# Designing an antibody Fv against a phage head-tail connector protein

Target, a phage head-tail connector protein from Bacillaceae: MEVQQVKDILTIKNDKHDVYLTAVLPLFEEKIKKRANNRFLNKDGTEELPVDLQHTLAKWIEWDMNTKAGLESRRMGDVSYNYDNEMPDFVKRDIAPHRKLRFV

Starting Fv, numbered sequentially along its heavy (HC) and light (LC) chains: VH: EVQLQQSGPELVKPGASVKMSCKASGYTDPTDSIHWNKQSHGKSLEWIGYIFPGFGLTGYNHKFKGKATLTVDKSSSTAYMDVRTLTSEDSAVYYCGRRQGPATIYWGQGTTLTVSS VL: DVLMTQTPLSLPVSLGDQASISCRSSQTLLGYTSDTLLEWYLQKPGQSPKLLIYKVSNRASGVPDRFSGSGSGTDFTLKISRVEAEDLGVYYCFQFSLTPSTFGGGTKLEIK

In silico complex, binder last:
């Protein structure tokens, strides 16, 4: 998935966050694939998230930006939560139908 | 406007470790990143890695993985780089840079590290 | 890793001349954006690098319009229409479309 696809889904018209998006997009995509136990391989060997998970990934990024945008304004009077890149419940819920069983 | 103040010069012996600082003043955005670059005397720059202070997210140049460790202290707006197991090859000027999107980067003044027996 | 090759290594000029500096990447700078994240920096002796151009062709804030960037694919160029004394120093191209981010080897702009 590419940054422009995320920006199109989120209707972002500027490049203000492109450096952040470039850094987090591959990280969040990999977390989705690992949680799904599914690489979402095409016949040509490329990896591609199904369209519903592309929207979920974009919404996860939007949620992450909105959550972190408040941290600076809260720095003076708030305990900073240790951001550990935990997957939100709505993302986990959207991944569940795509999960493959892992055999030991 | 953001200003970056780096810690002073370091003279250290081989085998030791050093921890440098990069302190930001002014407003910061959680999508800002802090990048570290190495410049050996008379040579080009090498990108070491980045840290996003708002997220705690780091990324490293594979050449520096295990050699450099990037951390932040959000309460003081200070980023740190720890360089371990020093050799003469680590002697360089180390720069921090704070990115605010693709159009804006602020550079620190550099920290000179000299590793000498 | 993406290798960034700058030419020439040294560019002697007279003040008022046009200068042109080339940067070639070892592969197309295809990252996670539709934009090519290629930059140009000037570093004067004893100073930190200063951003001149971002995204191939956009001047950073406060950079004079005598500086222009161009290019696509693997070939990128910085031009200075009329060199002034304050323009002397070492120029670097830098890409951060692909990990690891990489600098060019530098081009020293100096007086003949």
């Amino acid at each position: 998935m590419e940054v422009q696809q995320v920006k199109d889904i989120l209707t972002i018209k500027n490049d203000k966050h492109d450096v952040y998006l470039t850094a987090v997009l591959p990280l969040f995509e990999e977390k989705i694939k690992k949680r799904a136990n599914n690489r979402f391989l095409n016949k040509d060997g490329t990896e591609e998230l199904p369209v519903d998970l592309q929207h979920t990934l974009a919404k996860w990024i939007e949620w992450d930006m909105n959550t972190k945008a408040g941290l600076e304004s809260r720095r003076m009077g708030d305990v900073s939560y240790n951001y550990d890149n935990e997957m939100p419940d709505f993302v986990k819920r959207d991944i569940a139908p795509h999960r493959k069983l892992r055999f030991v | 406007e953001v200003q970056l103040q780096q810690s002073g010069p370091e003279l250290v012996k081989p085998g030791a470790s050093v921890k440098m600082s990069c302190k930001a003043s002014g407003y910061t955005d959680p999508t800002d990143s802090i990048h570290w670059n190495k410049q050996s005397h008379g040579k080009s720059l090498e990108w070491i890695g980045y840290i996003f202070p708002g997220f705690g997210l780091t990324g490293y140049n594979h050449k520096f993985k295990g050699k450099a460790t990037l951390t932040v202290d959000k309460s003081s707006s200070t980023a740190y780089m720890d360089v371990r197991t020093l050799t003469s090859e680590d002697s360089a000027v180390y720069y921090c840079g704070r990115r605010q999107g693709p159009a804006t980067i602020y550079w620190g003044q550099g920290t000179t590290l000299t590793v000498s027996s | 890793d993406v290798l960034m090759t700058q030419t020439p290594l040294s560019l002697p000029v007279s003040l008022g001349d046009q200068a042109s500096i080339s940067c070639r990447s070892s592969q197309t700078l295809l990252g996670y954006t539709s934009d090519t994240l290629l930059e140009w920096y000037l570093q004067k002796p004893g100073q930190s690098p200063k951003l001149l151009i971002y995204k191939v062709s956009n001047r950073a804030s406060g950079v004079p319009d005598r500086f222009s960037g161009s290019g696509s694919g693997t070939d990128f160029t910085l031009k200075i229409s009329r060199v002034e004394a304050e323009d002397l120093g070492v120029y670097y191209c830098f890409q951060f479309s692909l990990t690891p981010s990489t600098f060019g080897g530098g081009t020293k702009l100096e007086i003949k």

All structures and binding effects described here are computer predictions, not laboratory measurements.

## Mutant 1

The starting design has no reliably placed contacts. Do HC Phe52Tyr and LC Tyr32Phe make it a stronger binder?

No, it is predicted to be weaker. The mutant cannot be placed reliably either, so contacts offer no explanation.

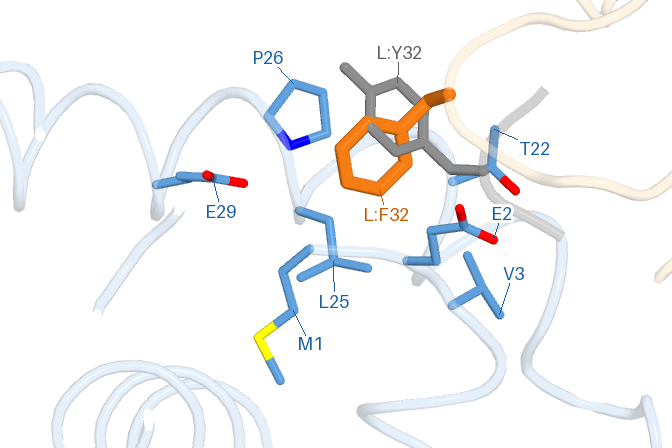
LC Tyr32Phe near target Glu2, Val3 and Thr22, with the old side chain gray, the new one orange and target residues blue. Only one of the repeated predictions is pictured each time, with dashes for its possible hydrogen bonds; the discussion ignores those that don't recur across predictions.

## Mutant 2

Do LC Gly31Lys and Tyr32His, at positions with no established contacts, leave binding unchanged?

No, predicted binding rises sharply, and this becomes the current lead. LC Lys31 rests against target Glu2, and LC His32 against target Gln4. A positive charge may suit the acidic Glu2, but neither mutation is tested alone.

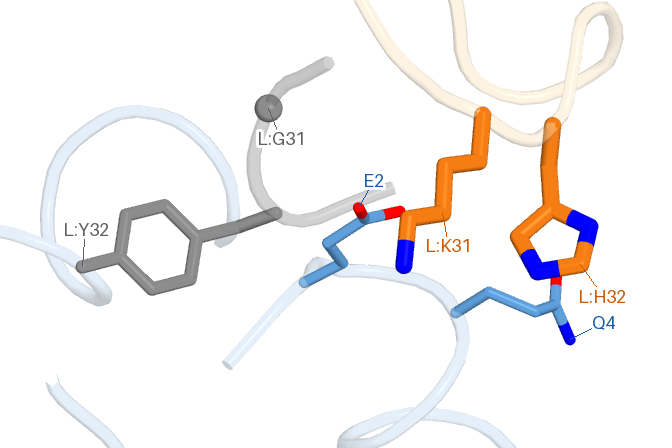
LC Gly31Lys and Tyr32His beside target Glu2 and Gln4, with the old binder overlaid on the new pose.

## Mutant 3

HC Leu57 grazes target Leu27 and Tyr83. Which binds more strongly, HC Leu57Ile or the current lead?

The current lead, by prediction. Isoleucine brushes target Val24, Leu27 and Asn85, while HC Pro30 gains contact with target Ala69. These contacts do not explain the decline.

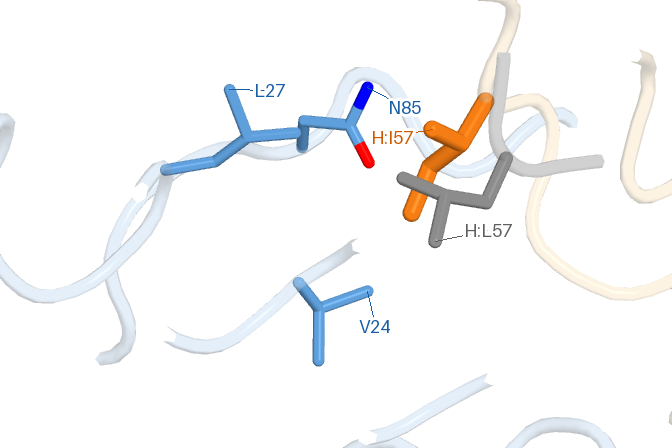
HC Leu57Ile with target Val24, Leu27 and Asn85.

## Mutant 4

HC Phe52, in CDR-H2, lies against target Val19, Tyr20 and Ala23. How does HC Phe52Met alter the interaction?

The modelled interaction is diminished. Methionine keeps target Val19 and Tyr20 but loses Ala23. A flexible chain probably covers this hydrophobic helix face less well than a flat ring.

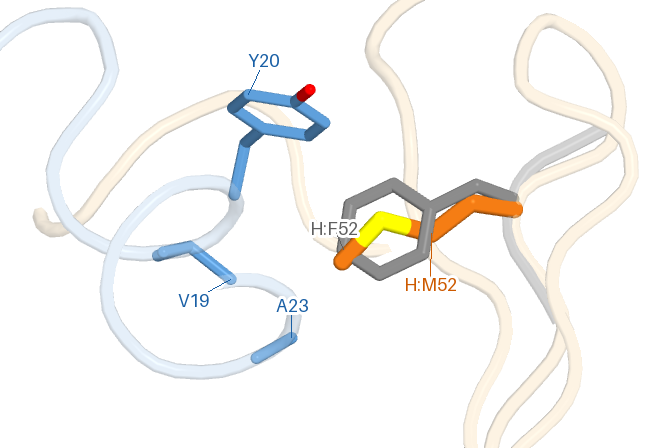
HC Phe52Met with target Val19, Tyr20 and Ala23.

## Mutant 5

LC Ser34 lightly touches target Gln4. Should you expect LC Ser34Arg to boost binding?

No, expect a decline. Arginine makes fuller contact with target Gln4, so contact alone does not account for the result. Confining a long, charged side chain may cost more than it returns.

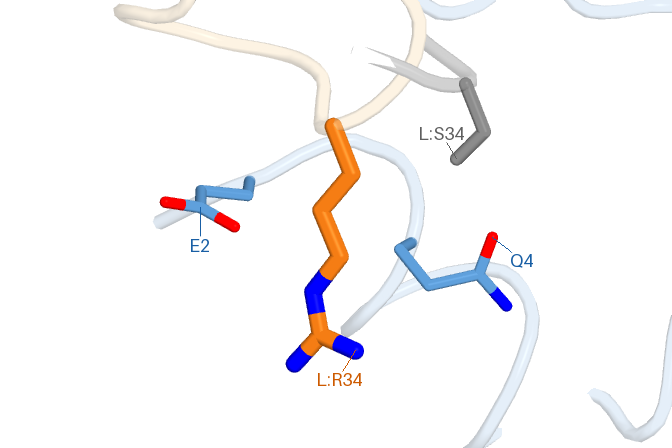
LC Ser34Arg near target Glu2 and Gln4, with the old binder overlaid on the new pose.

## Mutant 6

Does HC Phe52Ile, replacing the ring that covers target Val19, Tyr20 and Ala23, hurt or help?

It hurts predicted binding badly, leaving no dependable pose. Methionine also falls short here, suggesting that hydrophobicity is insufficient without the right shape.

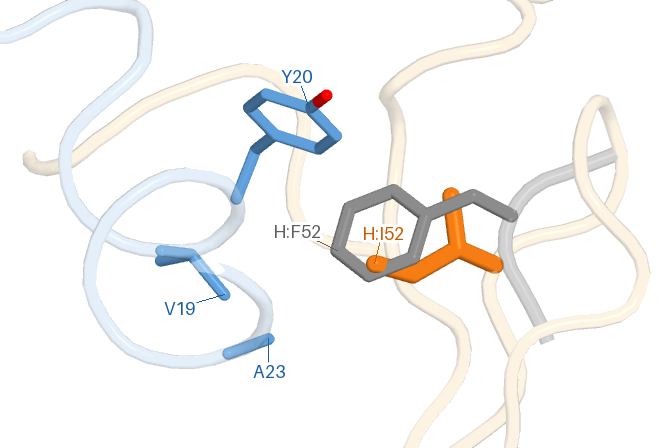
HC Phe52Ile with target Val19, Tyr20 and Ala23.

## Mutant 7

In CDR-H3, HC Gly101 skims target Lys16 and Val19, and HC Pro102 sits against target Asp15. Do HC Gly101Lys and Pro102Trp give a stronger binder?

No, a far weaker one is predicted, and its position is uncertain. Added bulk or the loss of proline's rigidity could disturb the loop.

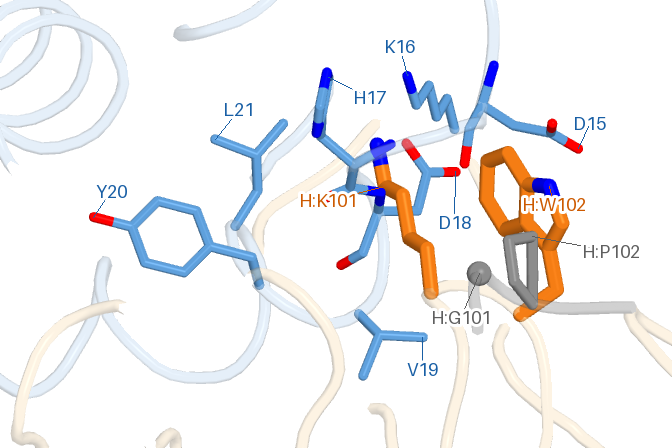
HC Gly101Lys and Pro102Trp near target Asp15, Lys16 and Val19, overlaid on the earlier design's pose.

## Mutant 8

LC Asp35 hydrogen-bonds to the backbone of target Gln4 and lies near target Asp18. Does LC Asp35Ser leave binding unchanged?

No, computed binding goes up, and the mutation joins the current lead. Serine hydrogen-bonds to target Gln4 and contacts Val3. LC His32 gains a hydrogen bond to target Glu2 and contact with Gln5, and LC Ser34 bonds to target Gln4. Relief of repulsion from target Asp18 probably contributes to the gain, which comes despite a lost salt bridge between HC Lys74 and target Glu72.

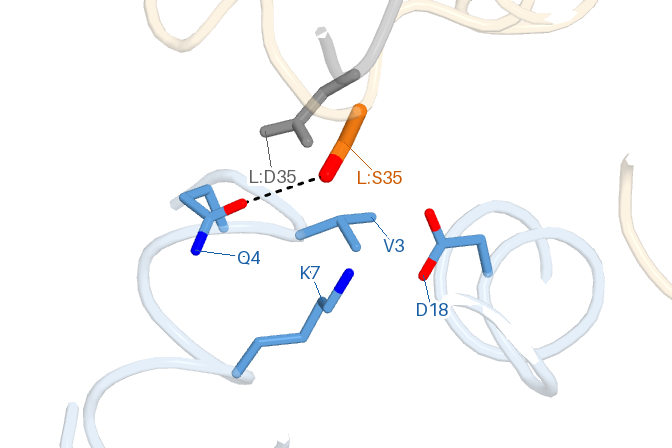
LC Asp35Ser with target Val3, Gln4, Lys7 and Asp18.

## Mutant 9

HC Gly54 and Gly56 graze target Lys68 and Tyr81, respectively. HC Pro102 contacts target Asp15 and Lys16, and LC Leu30 contacts target Glu2. Which binds more strongly, the current lead or a mutant with HC Gly54Lys, Gly56Trp, Pro102Tyr and LC Leu30Gly?

The current lead, by a wide predicted margin. The mutant has no trustworthy pose. Crowding is plausible, but no single mutation can be blamed.

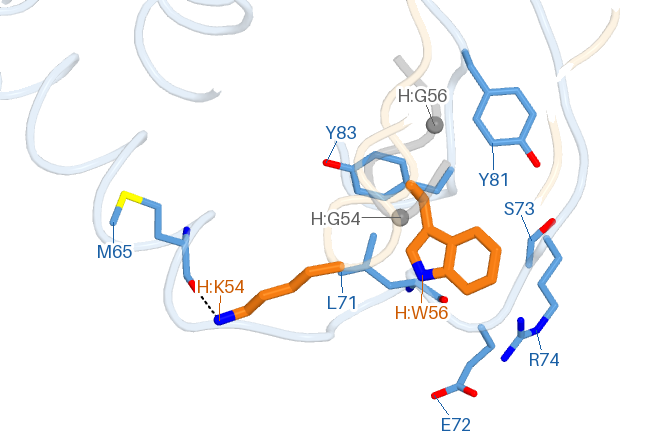
HC Gly54Lys and Gly56Trp near target Met65, Glu72 and Tyr81.

## Mutant 10

HC Gly54 brushes target Lys68, and LC Leu30 leans on target Glu2. How do HC Gly54Val and LC Leu30Pro alter the interaction?

They diminish it in the model. Valine reaches target Glu72, and new contacts include a salt bridge from HC Asp29 to target Lys16. However, proline makes no lasting contact, and LC Lys31 and His32 lose their hydrogen bonds to target Glu2. Proline may distort CDR-L1, though its effect is not isolated.

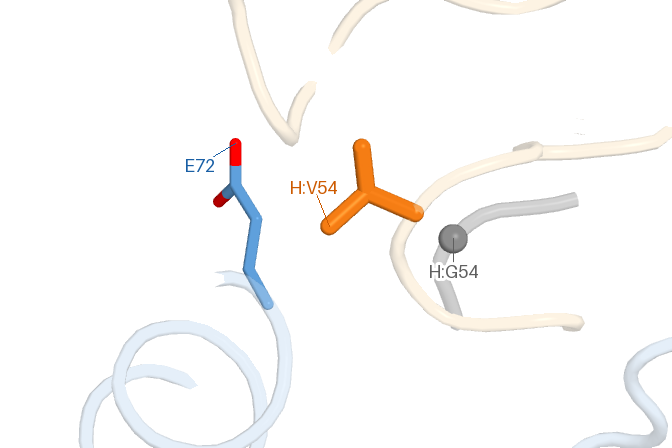
HC Gly54Val with target Glu72.

## Mutant 11

HC Gly56 skims target Tyr81, and HC Pro102 meets target Asp15 and Lys16. LC His32 hydrogen-bonds to target Glu2, and LC Ser35 to target Gln4. Should you expect HC Gly56Tyr, Pro102Ile, LC His32Tyr and Ser35Ala to boost binding?

No, expect a steep decline. The pose shifts, and isoleucine contacts target Asp18 and Val19. LC Tyr32 only grazes target Glu2, LC Ala35 loses steady contact, and LC Lys31 and Ser34 lose hydrogen bonds. The unravelling of this polar network probably matters.

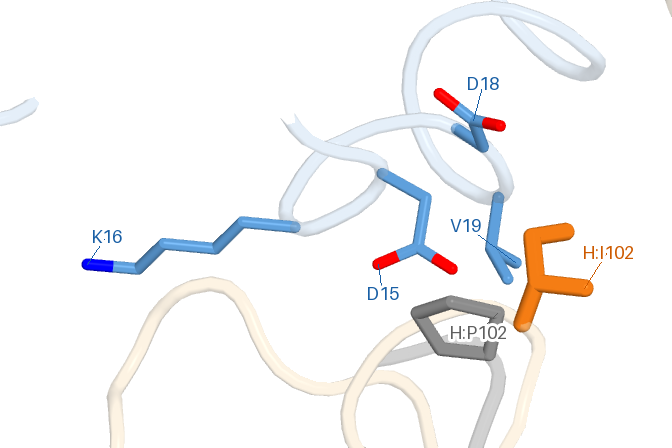
HC Pro102Ile with target Asp15, Lys16, Asp18 and Val19.

## Mutant 12

HC Tyr50 contacts target Ala23, HC Pro102 contacts target Asp15 and Lys16, and LC Ser34 and Ser35 hydrogen-bond to target Gln4. Do HC Tyr50Phe, Pro102Met, LC Ser34Asp and Ser35Ala hurt or help?

Together they hurt predicted binding severely, and no clear pose emerges. Removing the serine hydroxyls and adding negative charge near an acidic surface may both contribute.

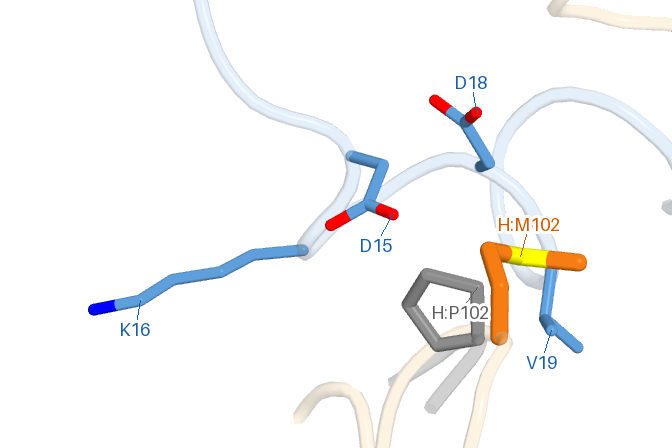
HC Pro102Met with target Asp15, Lys16, Asp18 and Val19.

## Mutant 13

HC Gly101 just reaches target Lys16 and Val19. Does HC Gly101Lys alone make a stronger binder?

No, it is predicted to bind about as well and is not kept. Lysine makes the same light contacts, while HC Pro102 gains target Asp18 and Val19. This tolerance points toward HC Pro102Trp as the problem in mutant 7, although the background differs.

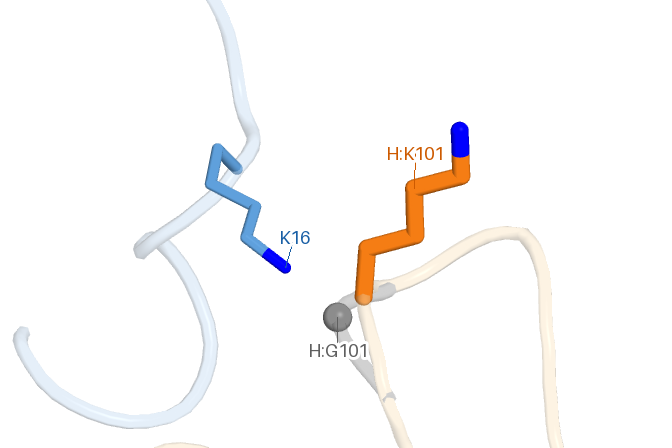
HC Gly101Lys with target Lys16.

## Mutant 14

HC Asp29 has no steady contact, HC Phe55 lies on target Tyr20 and Lys68, HC Gly56 grazes target Tyr81, and LC Phe96 contacts target Val19. Do HC Asp29Ser, Phe55Met, Gly56Asn and LC Phe96Leu leave binding unchanged?

No, predicted binding goes up, and all four enter the current lead. HC Met55 contacts target Tyr20, Asp64, Met65 and Lys68, with a backbone hydrogen bond to Lys68. HC Thr31 hydrogen-bonds to target His17 and, like HC Leu57, gains contact with target Tyr20. The other new side chains touch lightly or not at all. Methionine's flexibility may let it fit between helices, but the credit cannot be divided.

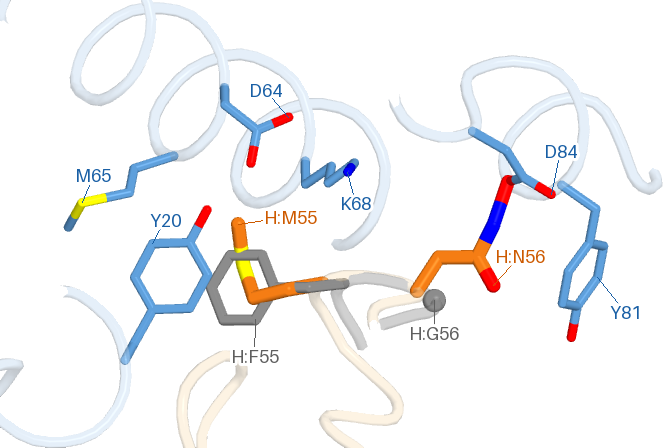
HC Phe55Met and Gly56Asn with target Tyr20, Asp64, Met65, Lys68 and Asp84.

## Mutant 15

HC Thr31 engages target His17 and Tyr20, and HC Phe52 covers target Val19, Tyr20 and Ala23. LC Lys31 holds target Glu2, and LC Ser97 brushes target Thr22. Which binds more strongly, the current lead or a mutant with HC Thr31Ser, Phe52His, LC Lys31Arg and Ser97Asp?

The current lead is predicted to be far stronger, and the mutant cannot be placed with confidence. Given the earlier results, losing HC Phe52 is a likely contributor.

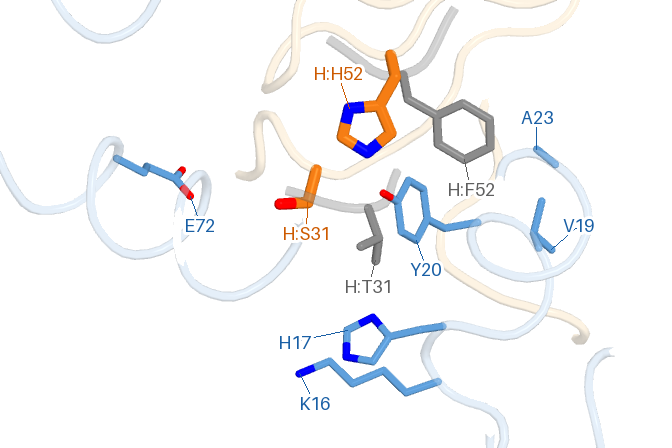
HC Thr31Ser and Phe52His near target His17, Val19, Tyr20 and Ala23, overlaid on the earlier design's pose.

## Mutant 16

HC Ser33 grazes target Val19, and LC Leu96 grazes target Val19 and Thr22. HC Pro102 contacts target Asp15, and LC Leu30 contacts target Glu2. How do HC Ser33Gly, Pro102Leu, LC Leu30Gly and Leu96Ile alter the interaction?

The computed interaction is greatly diminished. HC Leu102 reaches target Asp15 and Asp18, but both glycines make less contact. LC His32 loses a hydrogen bond to target Glu2, and LC Ser35 leaves target Val3. A looser CDR-L1 may be partly responsible.

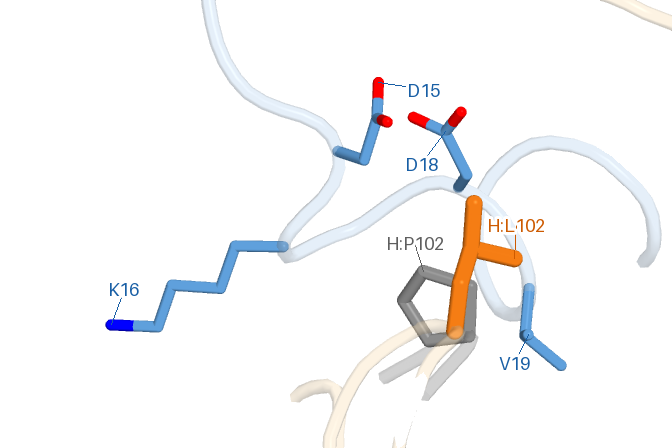
HC Pro102Leu with target Asp15, Lys16, Asp18 and Val19.

## What this target wants

Mutant 14 is the best design overall, predicted to bind far better than the start, with moderate confidence in its interface. It carries HC Asp29Ser, Phe55Met and Gly56Asn, plus LC Gly31Lys, Tyr32His, Asp35Ser and Phe96Leu.

Final sequence: VH: EVQLQQSGPELVKPGASVKMSCKASGYTSPTDSIHWNKQSHGKSLEWIGYIFPGMNLTGYNHKFKGKATLTVDKSSSTAYMDVRTLTSEDSAVYYCGRRQGPATIYWGQGTTLTVSS VL: DVLMTQTPLSLPVSLGDQASISCRSSQTLLKHTSSTLLEWYLQKPGQSPKLLIYKVSNRASGVPDRFSGSGSGTDFTLKISRVEAEDLGVYYCFQLSLTPSTFGGGTKLEIK

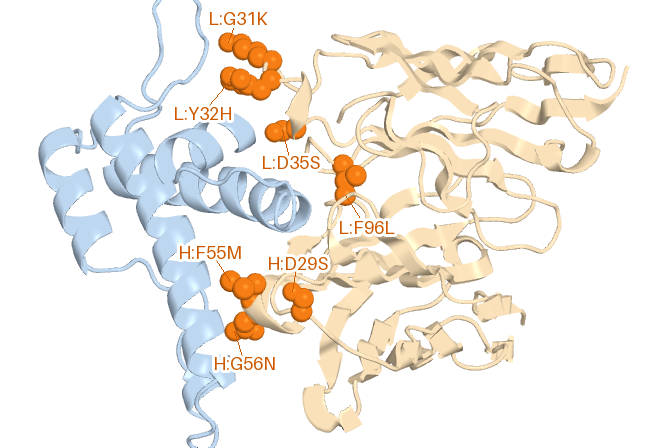
The final complex, with the target pale blue, the binder pale orange and side chains that differ from the start as orange spheres.

The predictions favor hydrophobic cover for the target helix bearing Val19, Tyr20, Thr22 and Ala23. HC Phe52 is the best-supported choice, joined by HC Tyr50, HC Leu57 and LC Leu37. Flexible HC Met55 extends the patch toward target Met65 and Lys68, while HC Thr31 hydrogen-bonds to target His17.

At target Glu2 through Gln5, they favor a hydrogen-bonding CDR-L1, with LC Leu30 beside Lys31 and His32, and small, neutral serines at LC 34 and 35. Target Asp15 and Asp18 pair with positively charged LC Lys55, and HC Pro102 rests against Asp15.

The predictions argue against an acid at LC 35, arginine at LC 34, isoleucine at HC 57 and replacing HC Phe52. Every mutant that changes HC Pro102 or LC Leu30 also fares worse, though always with other mutations present, so keeping these two is prudent but less firmly supported.